The target is protein ApaG from Pseudomonadota.

Target sequence: MAQPRFDCSVRVQYLEDRSEPPDGPYAFSYTVTVRNTGDIAAQLVARHWIVTDAQGQVEEVRGLAVVGHQPLLAPGESFEYTSWTMIATPFGRMRGTFFCMTEDAHAFEAPVPEFALVSPGQLH

Starting nanobody (VHH), numbered sequentially along the chain: QLQLVESGGGLVQAGGSLRLSCTASGSTSAMGWFRQGPGKEREFVAVIIVSDGGTYYVDSVKGRFTISRDNAKNTLYLQMNSLKSEDTAVYYCAALSKRYGTRLYWGKGTRVTVSS

In silico complex, binder last:
């Protein structure tokens, strides 16, 4: 029996040139690495992001896969992409889910664990 | 305007523990700690989101530092365990006001020195 699995990791970078401290907005790029740690080839089909700022405002983003791609990953393969987001506060958080399909047409989800969006702070 | 008063800094030996406190003069939506080491830029340490209690830490302090808040006292804490020399810094309390705006307010800082 095939065991589909994607593992996701994220690196975040504050984008000073797209941010307007001290009142916002605050922009961040995020680079997602998706690795097929399962034993069957599978495709990233769609994504769901939940972005929450420190005042409690929530934005949800849904769409077909990632930046115009729906990559098919063989076991052991990785795919990496970078995108960006804005929040109104210098702190926030993001979490998500990739919706995936094995090459033999079984659906599964790959969670993206929650990660922080943190500006470096303002000096006086 | 929101005023933040830190306390609890001091000199401590490596491997030791210290607890920082920060009291806010008004309601906050988030509170956190930043630090500035000698010759370095100010860096994020930890934050707590008041609405849901979510906490986030810089990787270098995970498992050693714990951020918490006492709602009744409007006081933020940072419990620092297993201290290392690289934790030596001025620690600043920061907060977002609950009423308006997205601007951080800052305390004056409290110095932590970790000796060998």
């Amino acid at each position: 029996m095939a065991q589909p699995r994607f593992d996701c990791s994220v690196r975040v970078q504050y984008l000073e040139d797209r941010s307007e401290p001290p009142d916002g907005p605050y922009a961040f790029s995020y680079t997602v690495t998706v690795r097929n740690t399962g034993d069957i080839a599978a495709q990233l089909v769609a994504r769901h992001w939940i972005v929450t700022d420190a005042q409690g405002q929530v934005e949800e983003v849904r769409g077909l896969a990632v930046v115009g791609h729906q990559p098919l990953l063989a076991p052991g393969e990785s795919f990496e992409y970078t995108s960006w987001t804005m929040i109104a506060t210098p702190f926030g958080r993001m979490r998500g889910t990739f919706f995936c399909m094995t090459e033999d047409a079984h659906a599964f989800e790959a969670p993206v664990p929650e990660f922080a969006l943190v500006s470096p702070g303002q000096l006086h | 305007q929101l005023q933040l008063v830190e306390s609890g800094g001091g000199l401590v030996q490596a491997g030791g523990s210290l607890r920082l406190s920060c009291t806010a003069s008004g309601s906050t939506s988030a509170m956190g700690w930043f630090r500035q080491g000698p010759g370095k830029e100010r860096e994020f340490v930890a934050v707590i989101i008041v609405s849901d209690g979510g906490t986030y830490y810089v990787d270098s302090v995970k498992g050693r530092f714990t951020i918490s808040r006492d709602n009744a006292k409007n006081t933020l804490y940072l419990q620092m365990n297993s201290l290392k020399s690289e934790d030596t810094a001025v620690y600043y309390c920061a907060a977002l006001s609950k009423r308006y705006g997205t601007r951080l307010y800052w305390g004056k800082g409290t110095r932590v020195t970790v000796s060998s």

All structures and binding outcomes here come from computation, and none has been measured.

Step 1 makes the change K98->Y in the starting nanobody and is predicted to be harmful. Neither version settles into a reliable position on the target, so there are no contacts to explain the loss.

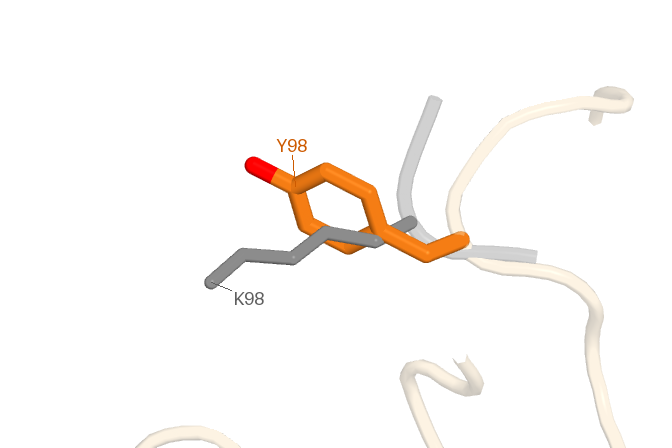
K98->Y, with the old side chain in gray and the new one in orange; target residues are blue in close-ups, but none is near enough to appear here. In every panel, a dashed line is a polar contact in that particular model; only those that persist from model to model count as bonds in the text.

Step 2, D52->E, is predicted to be harmless but brings no gain. The side chain grows longer and keeps its charge, and the binding mode stays uncertain. The starting design remains the current lead.

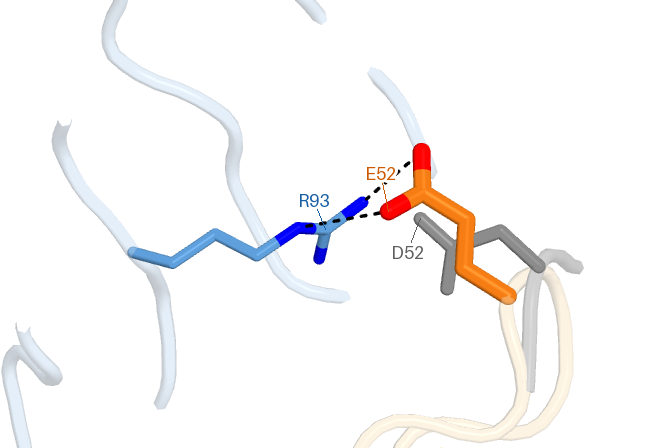
D52->E beside target R93.

In step 3, L104->Q gives a poorer predicted binder. A hydrophobic side chain becomes polar, but without a trustworthy complex for either design, the loss cannot be traced to a contact.

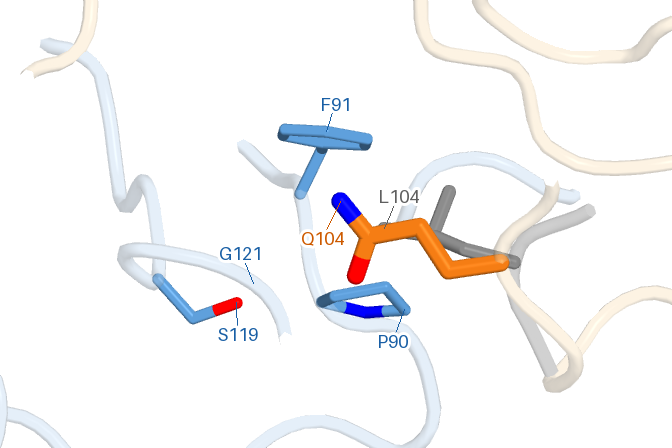
L104->Q with target P90, F91, S119 and G121.

Step 4 combines I49->F + T102->R, for a large predicted gain. The nanobody now takes a well-defined position on ApaG. Its F49 lies against target A54, F91, G92 and R93, while its R102 rests on target D23 and A88 and forms a backbone hydrogen bond with target Y26. A broad aromatic ring plausibly suits the patch around target F91, although this step cannot divide the credit between the changes. Both are carried forward in the current lead.

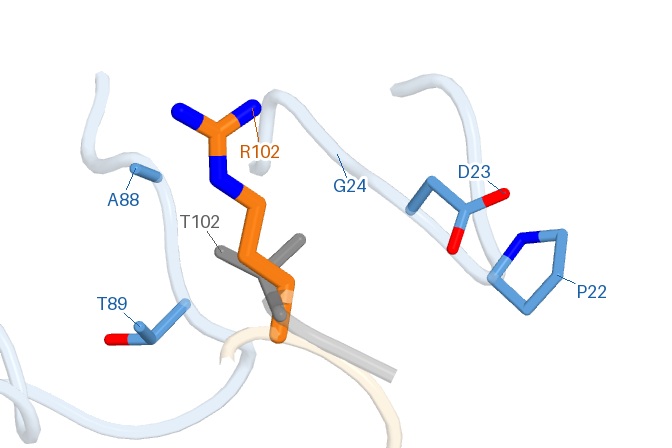
T102->R with target P22, D23, G24, A88 and T89.

Step 5, A30->Y, is predicted to be very harmful. Binder A30 sits against target F91, and with tyrosine there the complex can no longer be placed with confidence. The space probably has room only for a small side chain.

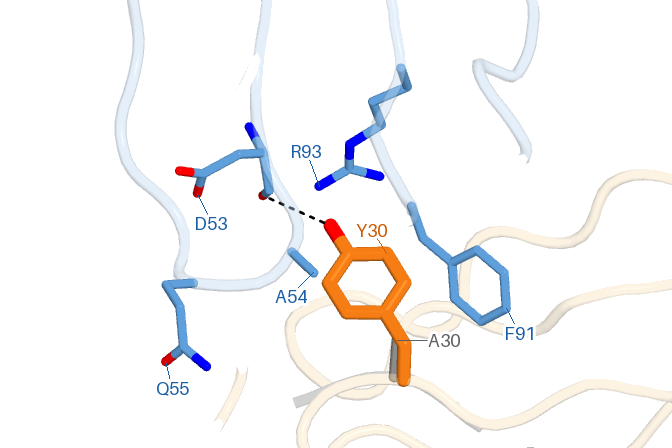
A30->Y among target D53, A54, Q55, F91 and R93.

With D52->I + L96->G, step 6 yields a far poorer predicted binder. In the current lead, D52 forms a salt bridge with target R93, and L96 covers target P90 and F91. The changes remove both the charge and the leucine's hydrophobic bulk, and the defined binding mode disappears. Either or both could be responsible.

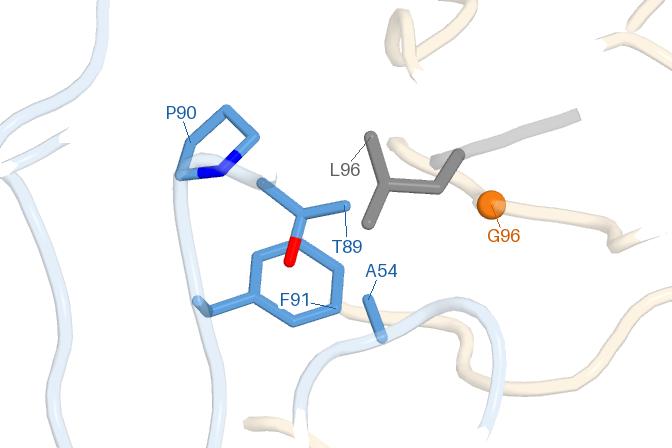
L96->G with target A54, T89, P90 and F91.

Step 7 tries F49->M, and the result is a predicted loss. Methionine still reaches target A54, F91 and G92, but not R93. Binder S51 also loses its hydrogen bond to that arginine, and binder Y56 trades contact with target F115 for R93. The flat ring seems to organize this patch better than a flexible chain does.

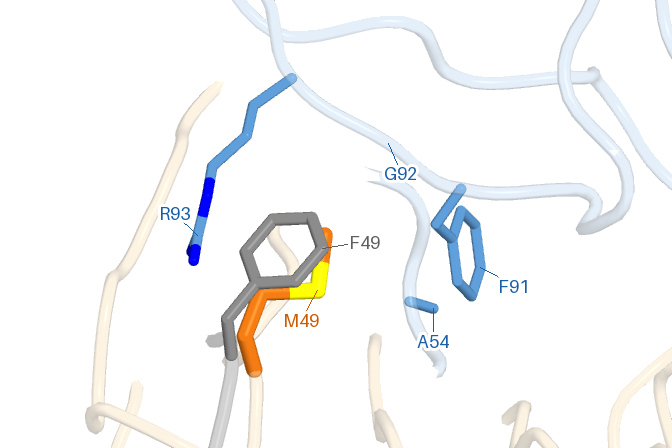
F49->M against target A54, F91, G92 and R93.

Y56->R, in step 8, is predicted to be harmful. The tyrosine hydrogen-bonds to target E114 and lies along target E114, F115 and A116, whereas arginine keeps only A116. A backbone hydrogen bond between binder S97 and target Q55 also goes. A positive charge near the glutamate apparently cannot stand in for the ring.

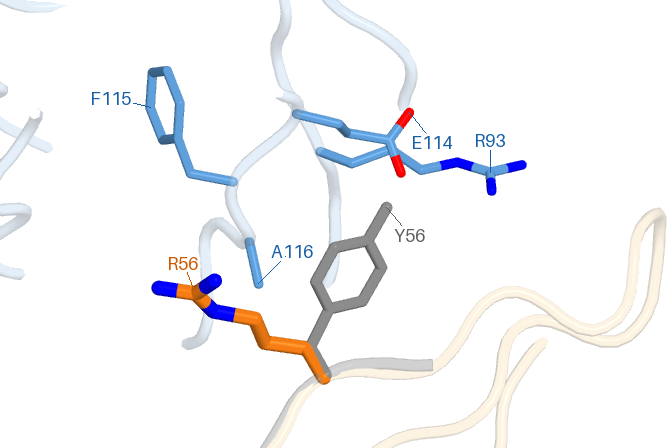
Y56->R with target R93, E114, F115 and A116.

Step 9, R102->I, leaves predicted binding about level. Isoleucine contacts target Q55 and T89 in place of D23, Y26 and A88. Binder S29 and S97 lose their hydrogen bonds to target Q55, while binder Y56 picks up target R93. These shifts may roughly cancel, and the current lead keeps R102.

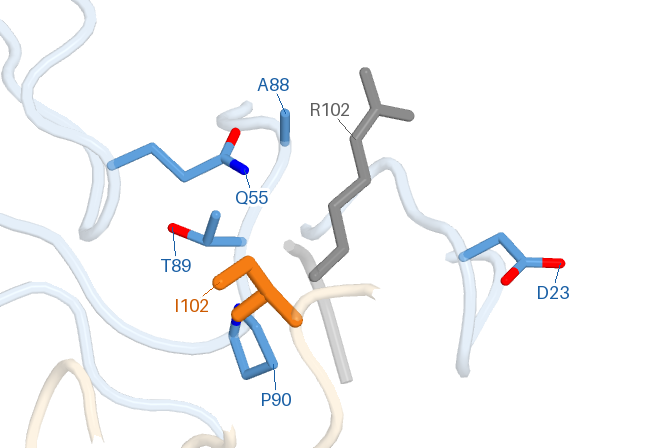
R102->I with target D23, Q55, A88, T89 and P90.

Step 10 applies K98->Y to the current lead and gives a poorer predicted binder. Either side chain only grazes target Q55, so the cost may be indirect: binder S29 and S97 no longer hydrogen-bond to Q55, and binder R102 comes away from target D23.

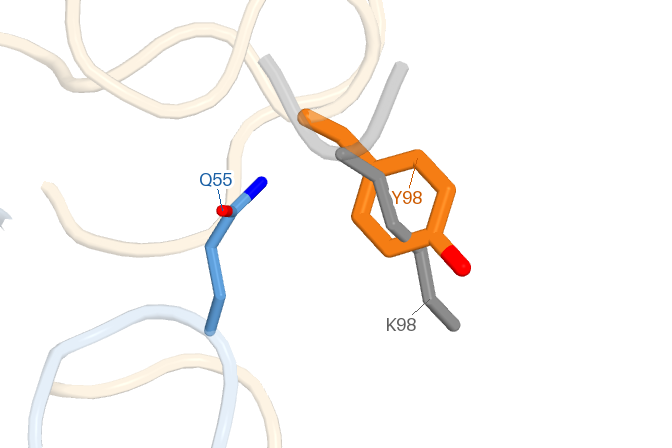
K98->Y near target Q55.

In step 11, S51->G is predicted to be harmless. Glycine gives up the serine's hydrogen bond to target R93, and the bond from binder S29 to target Q55 also lapses, suggesting that neither is essential. With nothing gained, S51 stays.

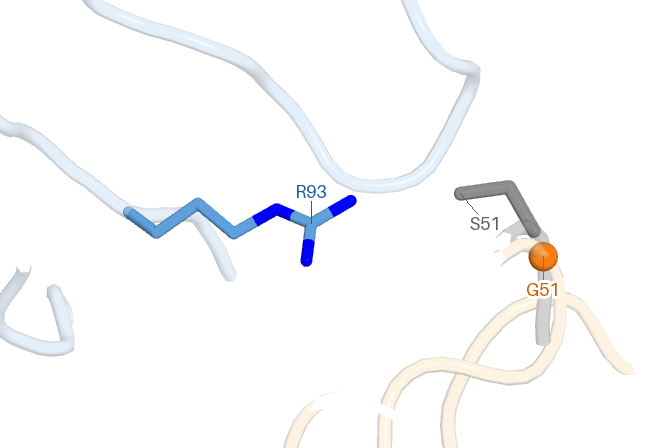
S51->G beside target R93.

Step 12, R103->V, makes little difference to predicted binding. The arginine leans on target P22, while valine has no lasting contact with the target. That contact appears dispensable, and the current lead is unchanged.

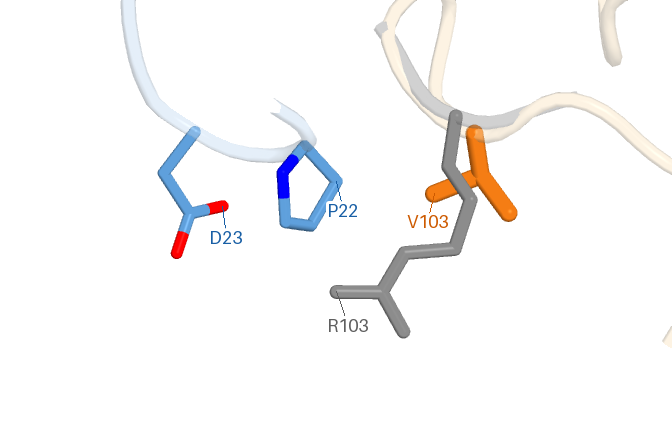
R103->V near target P22 and D23.

Step 13 makes L96->G alone and brings a large predicted loss. Without the leucine over target P90 and F91, the nanobody has no reliable placement, which points to L96 as a hydrophobic anchor. Glycine may also loosen the loop. This change is enough to account for step 6, leaving the effect of D52->I unknown.

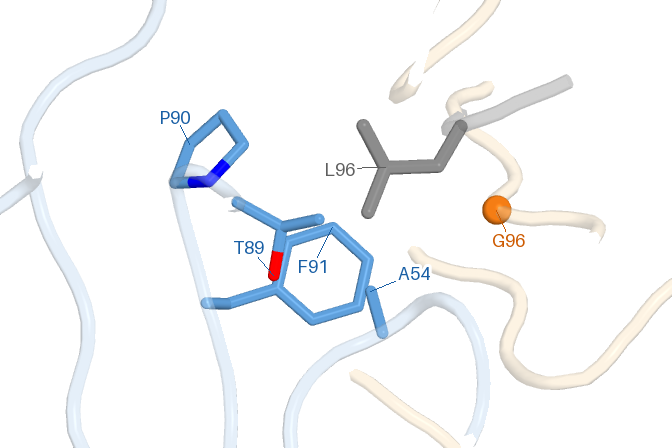
L96->G beside target A54, T89, P90 and F91.

The pair K98->F + G101->E in step 14 is predicted to be harmful. Binder G101 has a backbone hydrogen bond with target Q55, which glutamate merely brushes, and binder S29 loses its bond to Q55 too. Binder position 98 remains at the fringe of the interface. Every design with an aromatic residue there has fared worse, but the glutamate could share the blame here.

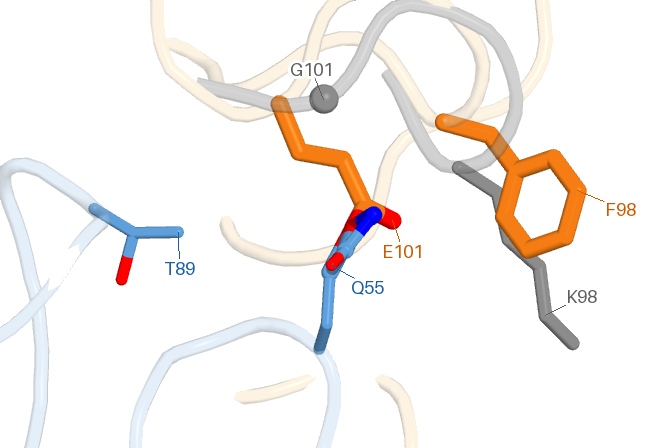
K98->F + G101->E with target Q55 and T89.

Step 15, S29->T, is predicted to be helpful. The serine hydrogen-bonds to target Q55 and the backbone of target A54, whereas threonine makes only glancing contact with A54. Elsewhere, binder Y56 gains contact with target R93. The local contacts do not explain the improvement, though the branched side chain might steady its loop. T29 joins the current lead.

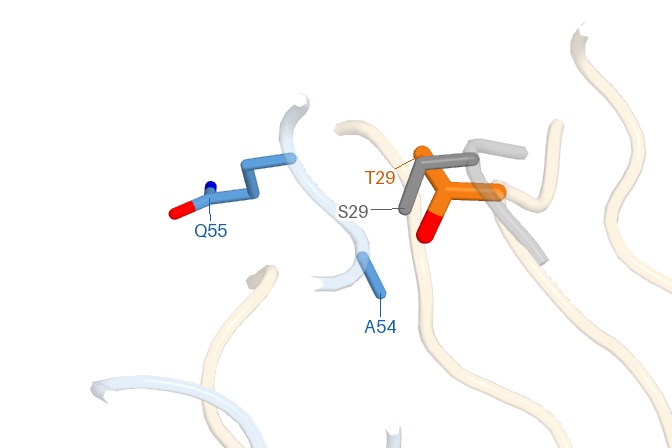
S29->T beside target A54 and Q55.

In step 16, Y56->H gives a better predicted binder. Histidine keeps the hydrogen bond to target E114 and the packing along target E114, F115 and A116, shedding only the contact with target R93. A smaller polar ring may fit this stretch more comfortably. The design with H56 becomes the current lead.

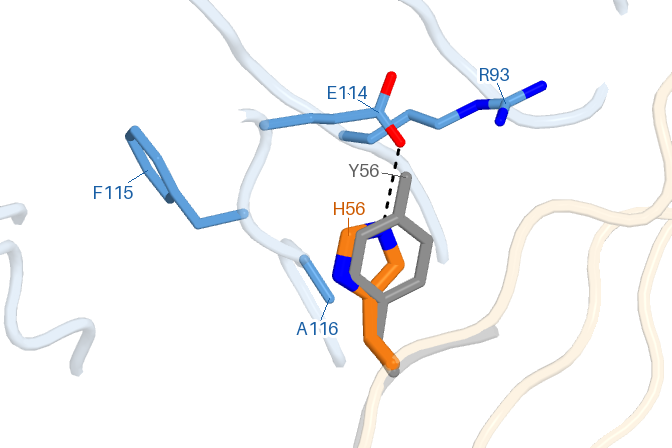
Y56->H with target R93, E114, F115 and A116.

R103->I, in step 17, is predicted to be harmless, with no benefit. In the current lead, R103 touches target P22 and forms a salt bridge with target D23, and isoleucine holds neither. The bridge may be worth little because water competes for charges on a loop. R103 is retained.

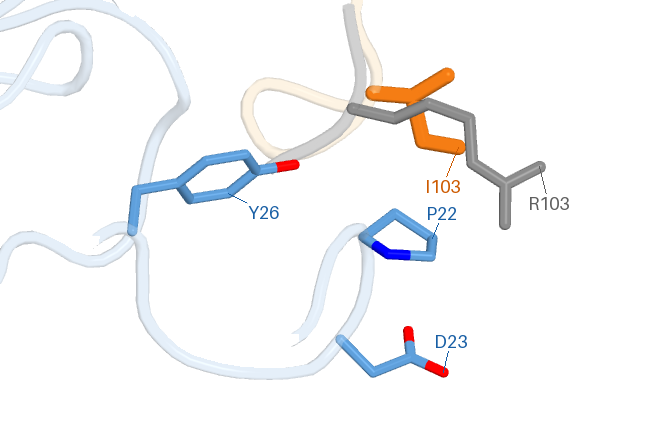
R103->I near target P22, D23 and Y26.

Step 18, H56->R, produces a large predicted loss. Arginine forms a salt bridge with target E114, hydrogen-bonds to its backbone and still touches target A116, but it leaves target F115. Farther away, binder F34 and W106 lose target S119 and P120, respectively, while binder R42 and Y92 gain contacts along target G121 to L123, hinting that the nanobody shifts. Both arginine variants at this position lose target F115, so ring packing probably matters more than charge pairing.

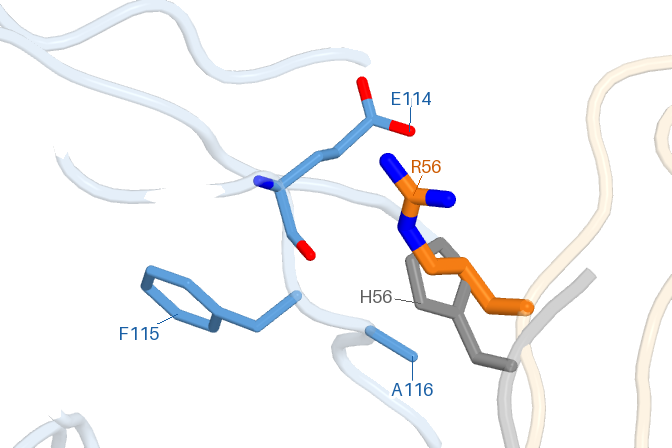
H56->R with target E114, F115 and A116.

The best design overall is the one from step 16, carrying S29->T + I49->F + Y56->H + T102->R. It is a far better predicted binder than the start, and its interface is modelled with confidence.

Final sequence: QLQLVESGGGLVQAGGSLRLSCTASGSTTAMGWFRQGPGKEREFVAVIFVSDGGTHYVDSVKGRFTISRDNAKNTLYLQMNSLKSEDTAVYYCAALSKRYGRRLYWGKGTRVTVSS

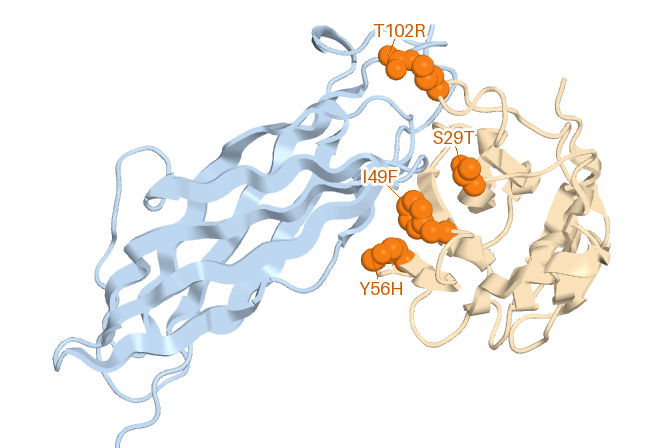
The whole final complex, with the target in pale blue, the binder in pale orange and the side chains that differ from the start as orange spheres.

The predictions favor a binder that surrounds target P90 and F91 with closely fitting hydrophobic side chains. That means leucine at binder position 96, phenylalanine over methionine at 49 and a small residue at 30, with binder F34, V47 and L104 completing the patch. Along target E114 to A116, they favor a hydrogen-bonding ring at binder position 56, with histidine ahead of tyrosine. Near target A54, threonine is preferred to serine at binder position 29, and in the final model it hydrogen-bonds to the A54 backbone.

Binder positions 51, 102 and 103 tolerate the replacements tried on the bound design, even when a hydrogen bond or salt bridge is lost. The salt bridge from binder D52 to target R93 is present, but its worth is not isolated. In the binder, the predictions disfavor glycine at 96, a bulky ring at 30, arginine at 56 and an aromatic residue at 98, as well as glutamine at 104, which is tried only in the starting design.